User: The target is a B30.2/SPRY domain-containing protein from Archelosauria, possibly just one domain of it: MAAQRLEVLSGRFVPQQRRFSSKDPLRRAASAPEPEAGWSLQTPYPPLAAHLLAVLRGSDSLRGYPKMKVYREKEDVILDPDTAHPSLTLSKDRRSMTATNTRLALANDPGRFDIYSCVLGSDGYTSGTHYWDVEVAGTGGWALGVTRESASRKGWFNFSPEQGTWAIQLSMGQYREVTAEWSPLDPPQGPSKIRVYLDYEGGVVCFYDADTMARIHTFTSSFKGKIYPFFWVWSVGTSLRLCPPATLQ

The starting binder is a 121-residue nanobody: QVQLVESGGGLVQPGGSLRLSCAASGFTFSEYGMTWVRQAPGKGPEWIATILSTGSTYYADSTKGRFTISRDNAKNTLYLQMTSLKPEDTALYYCARLSGDGAPVHEYDYRGPGTQVTVSS

Predicted structure:
């Protein structure tokens, strides 16, 4: 977009559309919620409302970050082989995916990726907060995040939030957003395990180093429909592995 | 060992044509997508065109309609037919192998030494 260049040059808005003007309004408020007398449970300031609601219900779960130890079980994400591109090999436990250079002879079902070597988790979400951990290694050739059920799986297209995919990638040793601009990211260290956190009602997808909980990146959006875990692995021999919950290990 | 060797570059007048070739060896050529990338002096790499193992082709906006990528799997050779050449097409042109069959179209793991194309009157 020609306006994209002008907007980038003119002040870093990638506007991020300013009624809420901050690109991380939920994060900032959620990290330091303070009860206030006299506010409504339906205030446009969700961290305070969510905090009050959690206190009233005997829970301190705040939307926007996964700090509730009582409910800190990660999702047991299992890969859906019916969505997997023919050049991906999935492990028998359906938790590992490896890029190969040999296409499997698979039917080109409507839900299967045919150009990009992607695969989805079997379960999608329409509500609530969810997180899962992915082991990553090496210099990349992968992306991970979430995608909308209605997002394209066939043919040539670009992945982006506008097209219903919210993901980060490691490409040629560089972390980037998966957006039209492929903007660089700079995590403090190269993480070996990445946590993907989805807050459906809060409209947030966050990525953390799962070992340190340092935040890597955050997308904000209005989710509609079912949202699936999303994986894309393209460098031959590169693998990603989902980490099961401790109760299954 | 993967080898990619480009040829066919040279000096050409504006409006002219060139056909670049890339001889590939050391891997099963037909199983990989291939791409052309160029780099002008003082600039970063620019993606030009990609052809997948399936034969599907994709082009950058800057060269769409003027450049045609093709491959001959029997000869392990990738081609770039360039027409209507402009001075801004002057660059070192690299043949490159995509990192994998389902990769982003500009993501490569090996490239050749390149062949120089110079467009000047």
């Amino acid at each position: 977009m020609a306006a994209q260049r002008l907007e980038v040059l003119s002040g870093r808005f990638v506007p991020q559309q300013r009624r809420f003007s901050s690109k991380d309004p939920l994060r900032r408020a959620a990290s330091a919620p303070e009860p206030e007398a006299g506010w409504s449970l339906q205030t446009p300031y969700p961290p305070l409302a969510a905090h009050l609601l959690a206190v009233l219900r005997g829970s301190d779960s705040l939307r926007g970050y996964p700090k509730m130890k009582v409910y800190r079980e990660k999702e047991d994400v299992i890969l859906d082989p019916d969505t997997a591109h023919p050049s991906l090999t999935l492990s028998k436990d359906r938790r590992s995916m490896t890029a190969t250079n040999t296409r499997l002879a698979l039917a080109n079902d409507p839900g299967r990726f045919d150009i990009y070597s992607c695969v989805l988790g079997s379960d999608g979400y329409t509500s609530g907060t969810h997180y899962w951990d992915v082991e990553v290694a090496g210099t990349g050739g992968w992306a991970l995040g979430v995608t909308r059920e209605s997002a394209s799986r066939k043919g040539w297209f670009n992945f982006s939030p506008e097209q219903g995919t919210w993901a980060i990638q490691l490409s040629m040793g560089q972390y980037r957003e998966v957006t039209a601009e492929w903007s660089p990211l700079d995590p403090p260290q190269g993480p070996s395990k990445i946590r993907v956190y989805l807050d459906y009602e809060g409209g947030v997808v966050c990525f953390y180093d799962a070992d340190t909980m340092a935040r890597i990146h955050t997308f904000t959006s209005s989710f509609k429909g079912k949202i699936y875990p999303f994986f894309w692995v393209w460098s031959v021999g590169t693998s990603l592995r989902l980490c099961p919950p401790a109760t299954l290990q | 060992q993967v080898q990619l060797v480009e040829s066919g570059g040279g000096l050409v007048q504006p409006g002219g044509s060139l056909r670049l070739s890339c001889a590939a060896s050391g891997f099963t050529f037909s199983e990989y997508g291939m791409t052309w990338v160029r780099q002008a002096p003082g600039k970063g790499p620019e993606w030009i065109a990609t052809i997948l193992s399936t034969g599907s082709t994709y082009y950058a906006d800057s060269t769409k309609g003027r450049f045609t990528i093709s491959r001959d799997n029997a000869k392990n050779t990738l081609y770039l037919q360039m027409t209507s050449l402009k001075p801004e097409d002057t660059a070192l042109y690299y043949c490159a192998r995509l990192s994998g069959d389902g990769a982003p179209v500009h993501e490569y793991d090996y490239r050749g030494p390149g062949t120089q194309v110079t467009v000047s009157s």

Where does it sit?

Expert: It lies against target loops and strands rich in tryptophan. In the binder's CDR3, Ala103 through Glu107 cover target Trp156, Trp182, Trp232 and Trp234, while binder Asp101 and Gly102 make polar contacts. CDR2 meets target Ile115 and Trp156, and CDR1 meets target Asn101. Numbering is sequential along each chain, not an antibody scheme. All structures and outcomes here are computed, with no experiment behind them.

User: What happens with Ser53Arg and Asp101Lys in the binder?

Expert: Ser53 grazes target Arg103, while Asp101 forms a salt bridge with that arginine and a hydrogen bond with target Ser87. The modelled interaction gets much weaker, and no reliable pose emerges. Two new positive charges near an arginine probably bring repulsion, besides removing the bridge. The starting design remains the current lead.

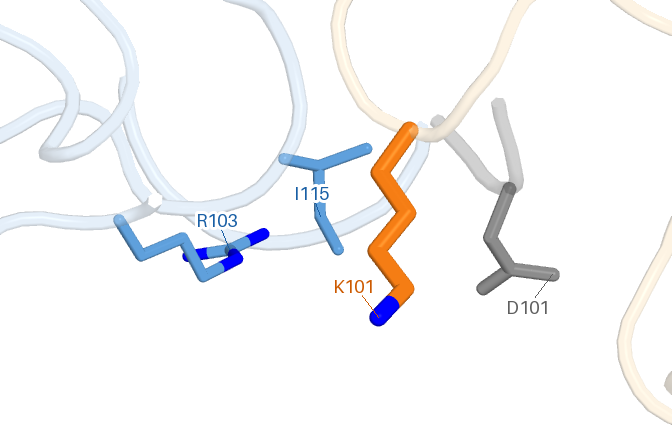
Asp101Lys near target Arg103 and Ile115, with the old binder overlaid on the new pose, the old side chain gray, the new orange and target residues blue. Each close-up shows one of several predicted models, with close polar atoms joined by dashes; the discussion ignores those that don't recur across predictions.

User: And Gly100Tyr with Pro104Met?

Expert: Gly100 lightly touches target Trp234 and Val236, and Pro104 rests against target Trp182, Trp232 and Trp234. This mutant has a far weaker modelled interaction and cannot be placed with confidence. Replacing both a flexible glycine and a rigid proline may distort CDR3.

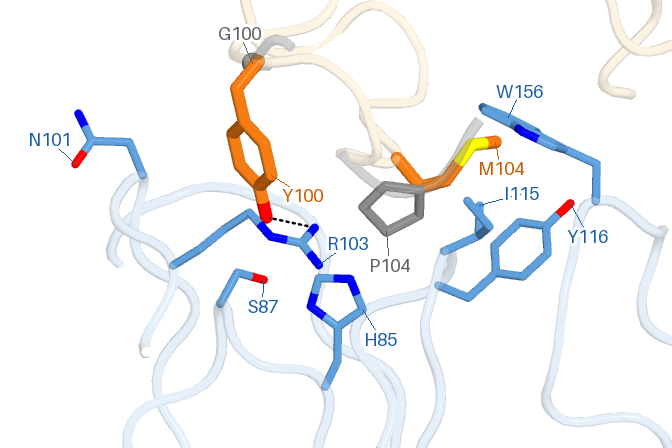
Pro104Met and Gly100Tyr, overlaid with the old binder, with target residues including Ile115, Tyr116 and Trp156.

User: What about Thr54Leu and Gly100Leu?

Expert: Thr54 in CDR2 just reaches target Arg103, and Gly100 skims target Trp234 and Val236. The modelled interaction weakens sharply. In a shifted pose, Leu54 meets target Ser87, Ala99, Trp234 and Val236, and Leu100 meets target Trp182, but binder Gly102 loses a hydrogen bond to target Ser117. The added hydrophobic contact apparently cannot make up for displacing the loop.

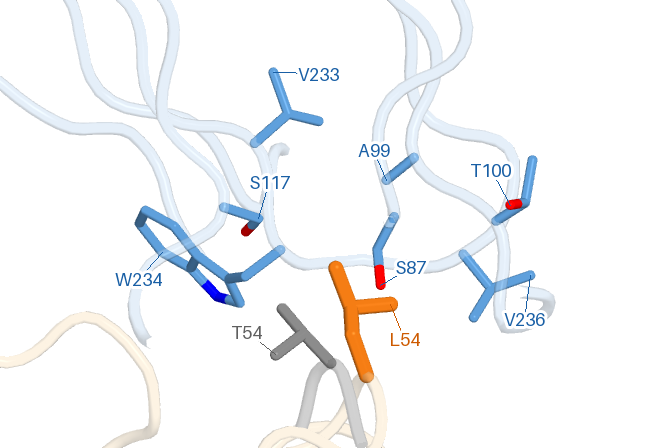
Thr54Leu, overlaid with the old binder, near target Ser87, Ala99, Trp234 and Val236.

User: How does Glu107Trp fare?

Expert: Glu107 hydrogen-bonds to target Ser171 and the backbone of target Met172, and lies against target Trp234. With tryptophan there, the modelled interaction is much weaker. No dependable pose results, but a bulky ring is presumably a poor substitute for a carboxylate that accepts hydrogen bonds.

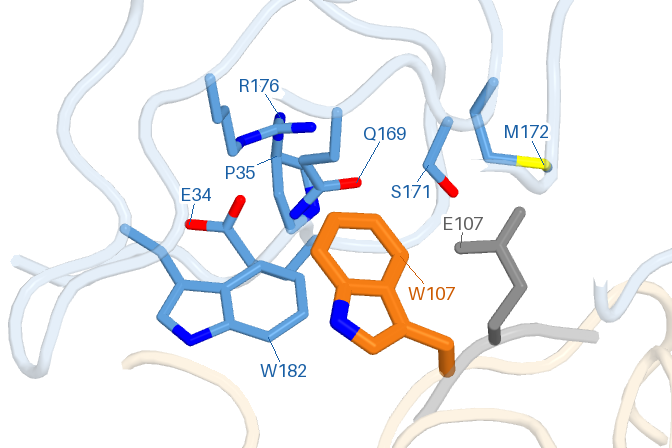
Glu107Trp with target Ser171, Met172 and Trp182.

User: What do Ser99Val and Asp101Asn do?

Expert: Ser99 in CDR3 touches target Ser235 and bonds backbone to backbone with target Val236, while Asp101 engages target Ser87 and Arg103. The modelled interaction gets weaker. The binder shifts, leaving Val99 against target Trp234 and its own Asn101 only brushing target Ile115. Losing the salt bridge is a plausible cause, though neither mutation is isolated.

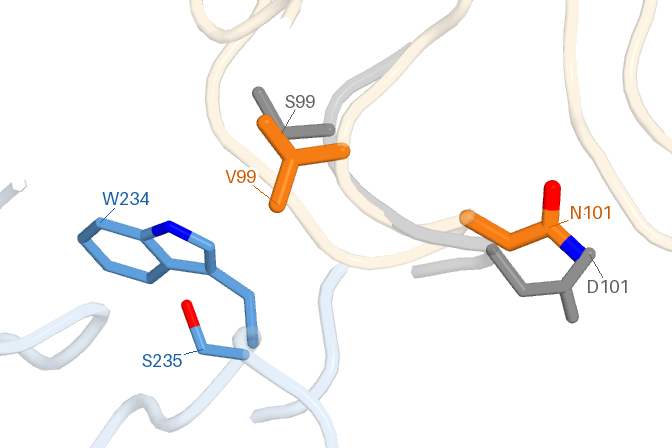
Ser99Val and Asp101Asn, overlaid with the old binder, with target Trp234 and Ser235.

User: And Ser99Thr with Glu107Asp?

Expert: Ser99 contacts target Ser235 and Val236, and Glu107 contacts target Ser171, Met172 and Trp234. The result is a weaker modelled interaction. Thr99 hardly reaches target Trp234, while Asp107 hydrogen-bonds to target Ser171 and Trp234. The pose moves, costing the binder its Asp101 salt bridge, a Gly102 backbone bond and some Pro104 packing. The shorter acid or the branched threonine may pull the loop out of position.

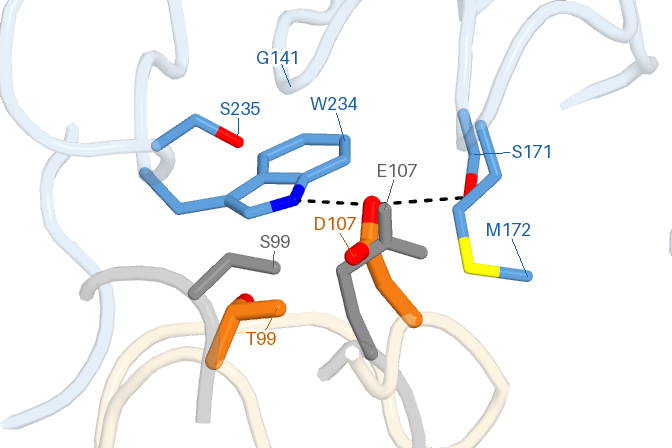
Glu107Asp and Ser99Thr with target Ser171, Met172, Trp234 and Ser235.

User: What about Tyr32Leu and Val105Ile?

Expert: Tyr32 in CDR1 rests on target Asn101, and Val105 in CDR3 on target Trp156. The modelled interaction gets stronger, so this mutant becomes the current lead and both mutations carry forward. Each new residue keeps the same partner in a shifted pose. Isoleucine's extra carbon may cover the tryptophan ring better, but the credit belongs to the pair.

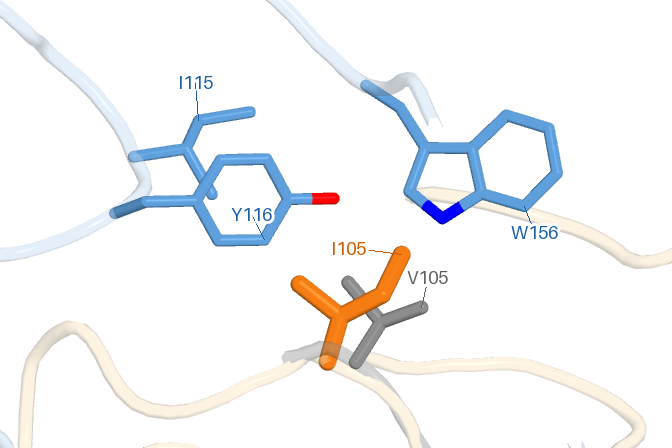
Val105Ile, overlaid with the old binder, near target Ile115, Tyr116 and Trp156.

User: How do Thr54Tyr and Pro104Trp fare?

Expert: In the current lead, Thr54 grazes target Arg103, and Pro104 sits against target Trp232 and Trp234. The modelled interaction becomes far weaker, with no trustworthy pose. A tryptophan may not fit where the compact proline does, though the tyrosine could also contribute.

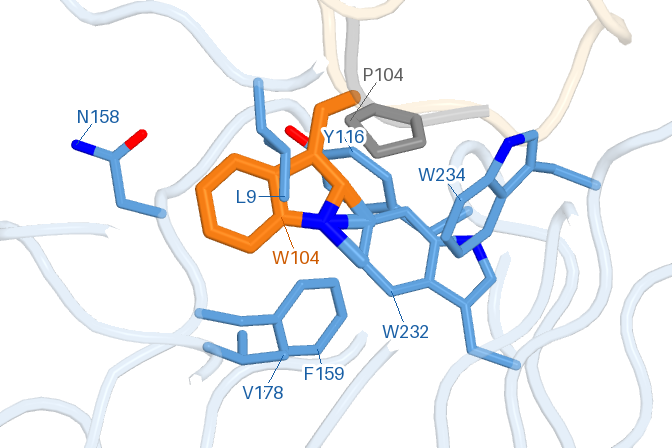
Pro104Trp with target Tyr116, Trp232 and Trp234.

User: What happens with Gly102Leu and Ile105Leu?

Expert: The Gly102 backbone hydrogen-bonds to target Ser117 and Trp232, and Ile105 leans on target Trp156. Together the mutations greatly weaken the modelled interaction. The placement is too uncertain for contacts to explain why.

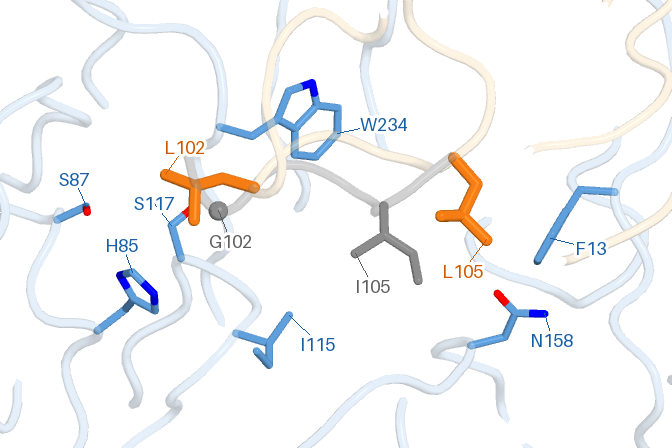
Gly102Leu and Ile105Leu with target Ile115, Ser117 and Trp234.

User: And Gly102Leu alone?

Expert: This replaces only the glycine bonded to target Ser117 and Trp232. Again the modelled interaction is much weaker. Leu102 presses on target Ser117 and Trp234 without those backbone bonds. As the pose shifts, binder His106 and Glu107 gain contacts, but CDR1 leaves target Asn101 and binder Leu52 leaves target Ile115. Having no side chain probably lets glycine bring its backbone close enough to bond.

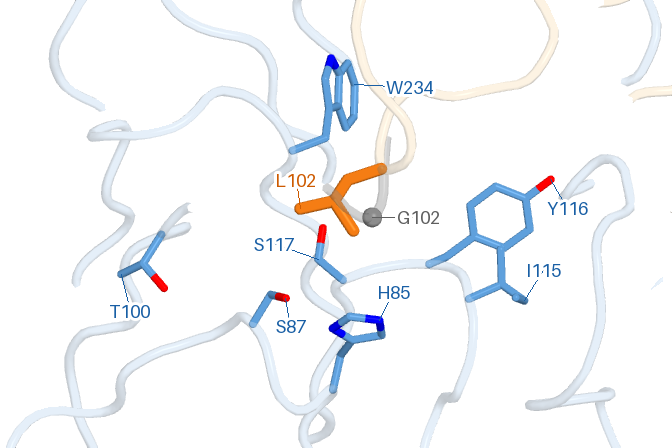
Gly102Leu with target Ile115, Tyr116, Ser117 and Trp234.

User: What does Pro104Glu do?

Expert: Pro104 lies against the rings of target Trp232 and Trp234. Glutamate makes the modelled interaction weaker. The binder adopts a different pose, with Glu104 merely skimming target Asp114. A charged group likely suits that aromatic patch less well than proline's rigid, nonpolar ring.

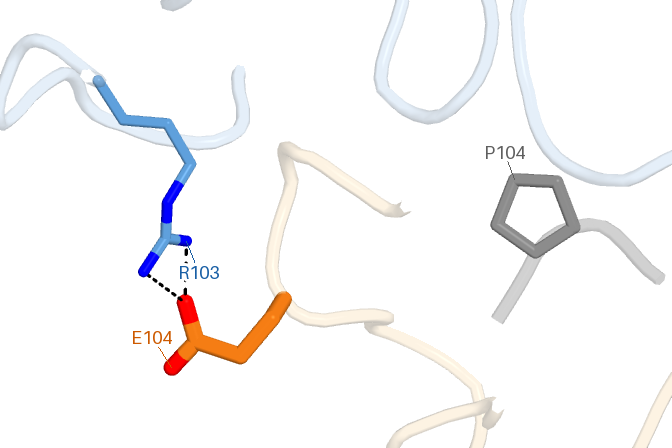
Pro104Glu, overlaid with the old binder, with target Arg103.

User: How about Ser99Ile?

Expert: In the current lead, Ser99 has only glancing contact with target Trp234 and Ser235. The modelled interaction weakens greatly. Ile99 settles against target Trp234, but the pose shifts: binder Glu107 loses a hydrogen bond to that tryptophan, and binder Leu32 leaves target Asn101. Valine, threonine and isoleucine all branch next to the backbone, which this position may tolerate poorly.

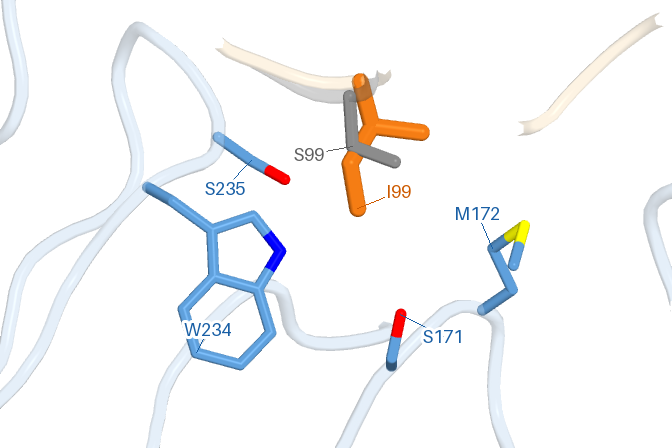
Ser99Ile with target Ser171, Met172, Trp234 and Ser235.

User: And Gly102Val with Pro104Tyr?

Expert: Gly102 bonds to target Ser117 and Trp232, while Pro104 touches target Trp232 and Trp234. A much weaker modelled interaction follows. The binder docks differently, with no consistent partner for Val102 and Tyr104 just reaching target Asp114. The larger side chains probably prevent the loop's close fit.

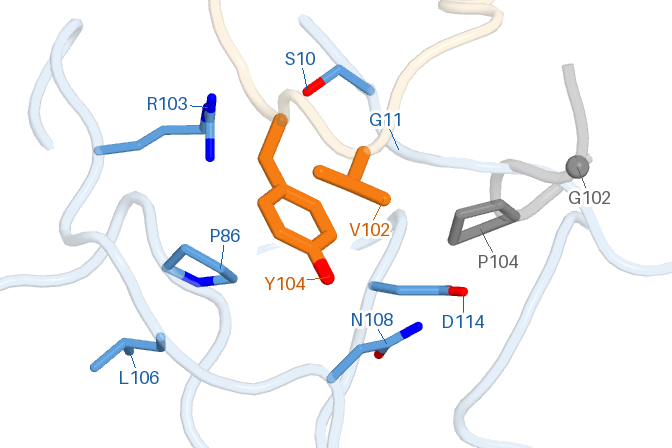
Pro104Tyr and Gly102Val, overlaid with the old binder, with target residues including Arg103 and Asp114.

User: What does Tyr58Thr do?

Expert: Tyr58 in CDR2 rests on target Trp156. The modelled interaction grows stronger, and the mutation joins the current lead. Thr58 still touches that tryptophan, and in the shifted pose binder Leu52 lies against it too. Binder Ser56 gains a hydrogen bond to it, and binder Ser53 gains one to target Arg103. The smaller side chain seems to let CDR2 settle closer.

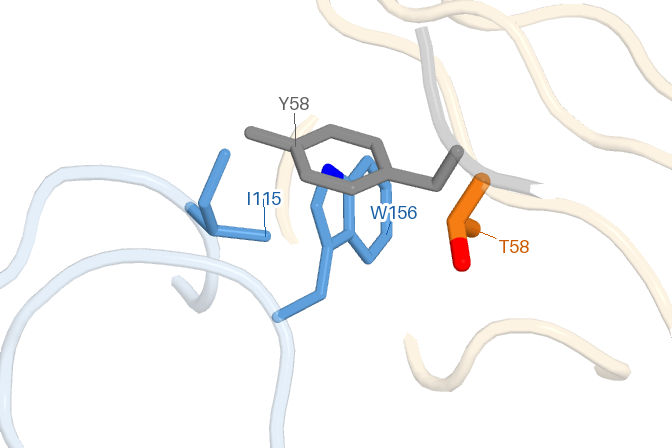
Tyr58Thr with target Ile115 and Trp156.

User: What about Ser53Asp and Ser56Arg?

Expert: These serines hydrogen-bond to target Arg103 and Trp156, respectively. The modelled interaction gets far weaker. The pose changes, and neither new residue keeps a stable target contact. Although aspartate could in principle pair with the target's arginine, this snug surface may need small, neutral side chains at one or both positions.

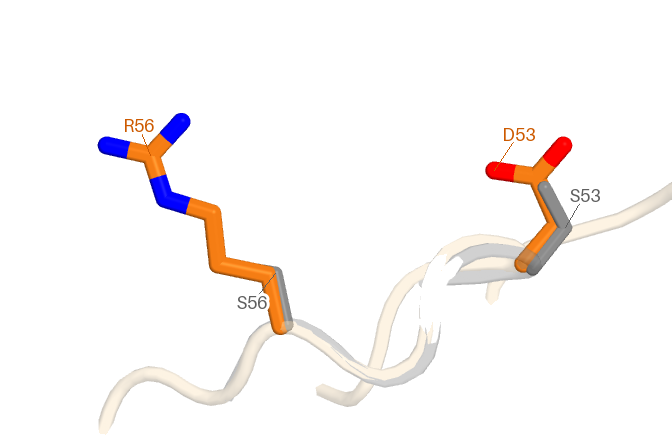
Ser56Arg and Ser53Asp, overlaid with the old binder, with no target residue close enough to draw.

User: And Leu32Tyr?

Expert: Leu32 has no consistent target contact in the current lead. Restoring tyrosine leaves the modelled interaction about the same, so leucine stays. Tyr32 regains target Asn101, while binder His106 loses contact with target Trp182. This hints that Val105Ile mattered more in the earlier pair, although the background now includes Thr58.

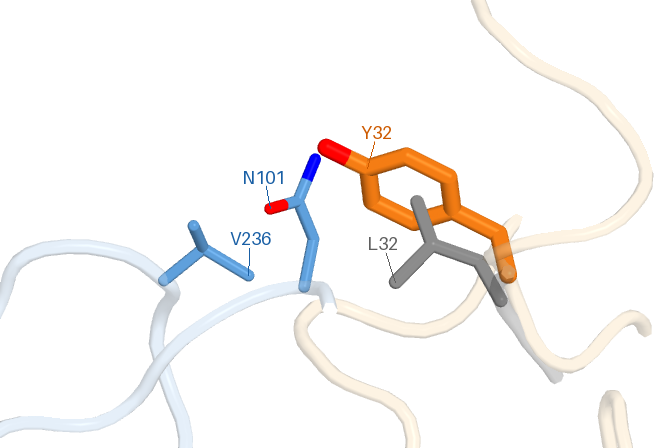
Leu32Tyr with target Asn101 and Val236.

User: Which design comes out best overall?

Expert: The one carrying Tyr32Leu, Tyr58Thr and Val105Ile. Its modelled interaction is much stronger than the starting design's, and its interface is confidently predicted. Its sequence is: QVQLVESGGGLVQPGGSLRLSCAASGFTFSELGMTWVRQAPGKGPEWIATILSTGSTTYADSTKGRFTISRDNAKNTLYLQMTSLKPEDTALYYCARLSGDGAPIHEYDYRGPGTQVTVSS

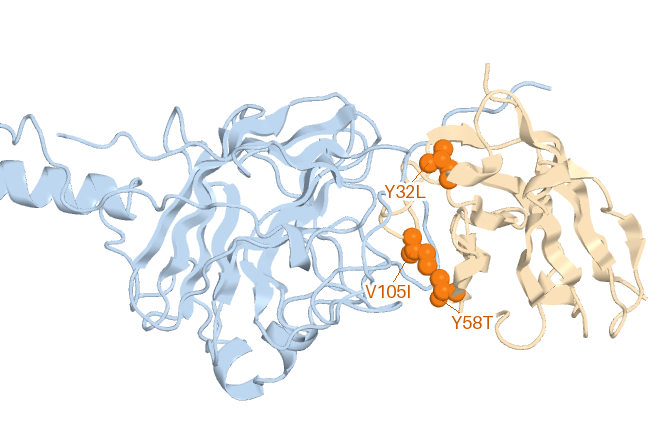
The whole final complex, with the target pale blue, the binder pale orange and side chains that differ from the start as orange spheres.

User: What does this target want from a binder?

Expert: The predictions favor a compact CDR3 fitted closely to the target's tryptophans. That means binder Gly102 for backbone bonds to target Ser117 and Trp232, binder Pro104 against target Trp232 and Trp234, and a hydrophobic residue such as binder Ile105 on target Trp156. Two binder acids flank this core: Asp101 pairs with target Arg103, and Glu107 bonds to target Ser171.

In CDR2 they favor small polar residues, with Ser53 at target Arg103, and Ser56 and Thr58 at target Trp156. Binder position 32 accepts leucine or tyrosine. The framework and the end of CDR3 also touch the target's N-terminal stretch, though no mutant probes those contacts.

The predictions argue against bulk at binder positions 102 and 107, branching at 99 and replacing Pro104. On evidence from paired mutations only, they also discourage enlarging binder Thr54 or Gly100, removing the Asp101 charge and putting charges at 53 and 56. Extra hydrophobic contact is not expected to help when it costs the loop its hydrogen bonds.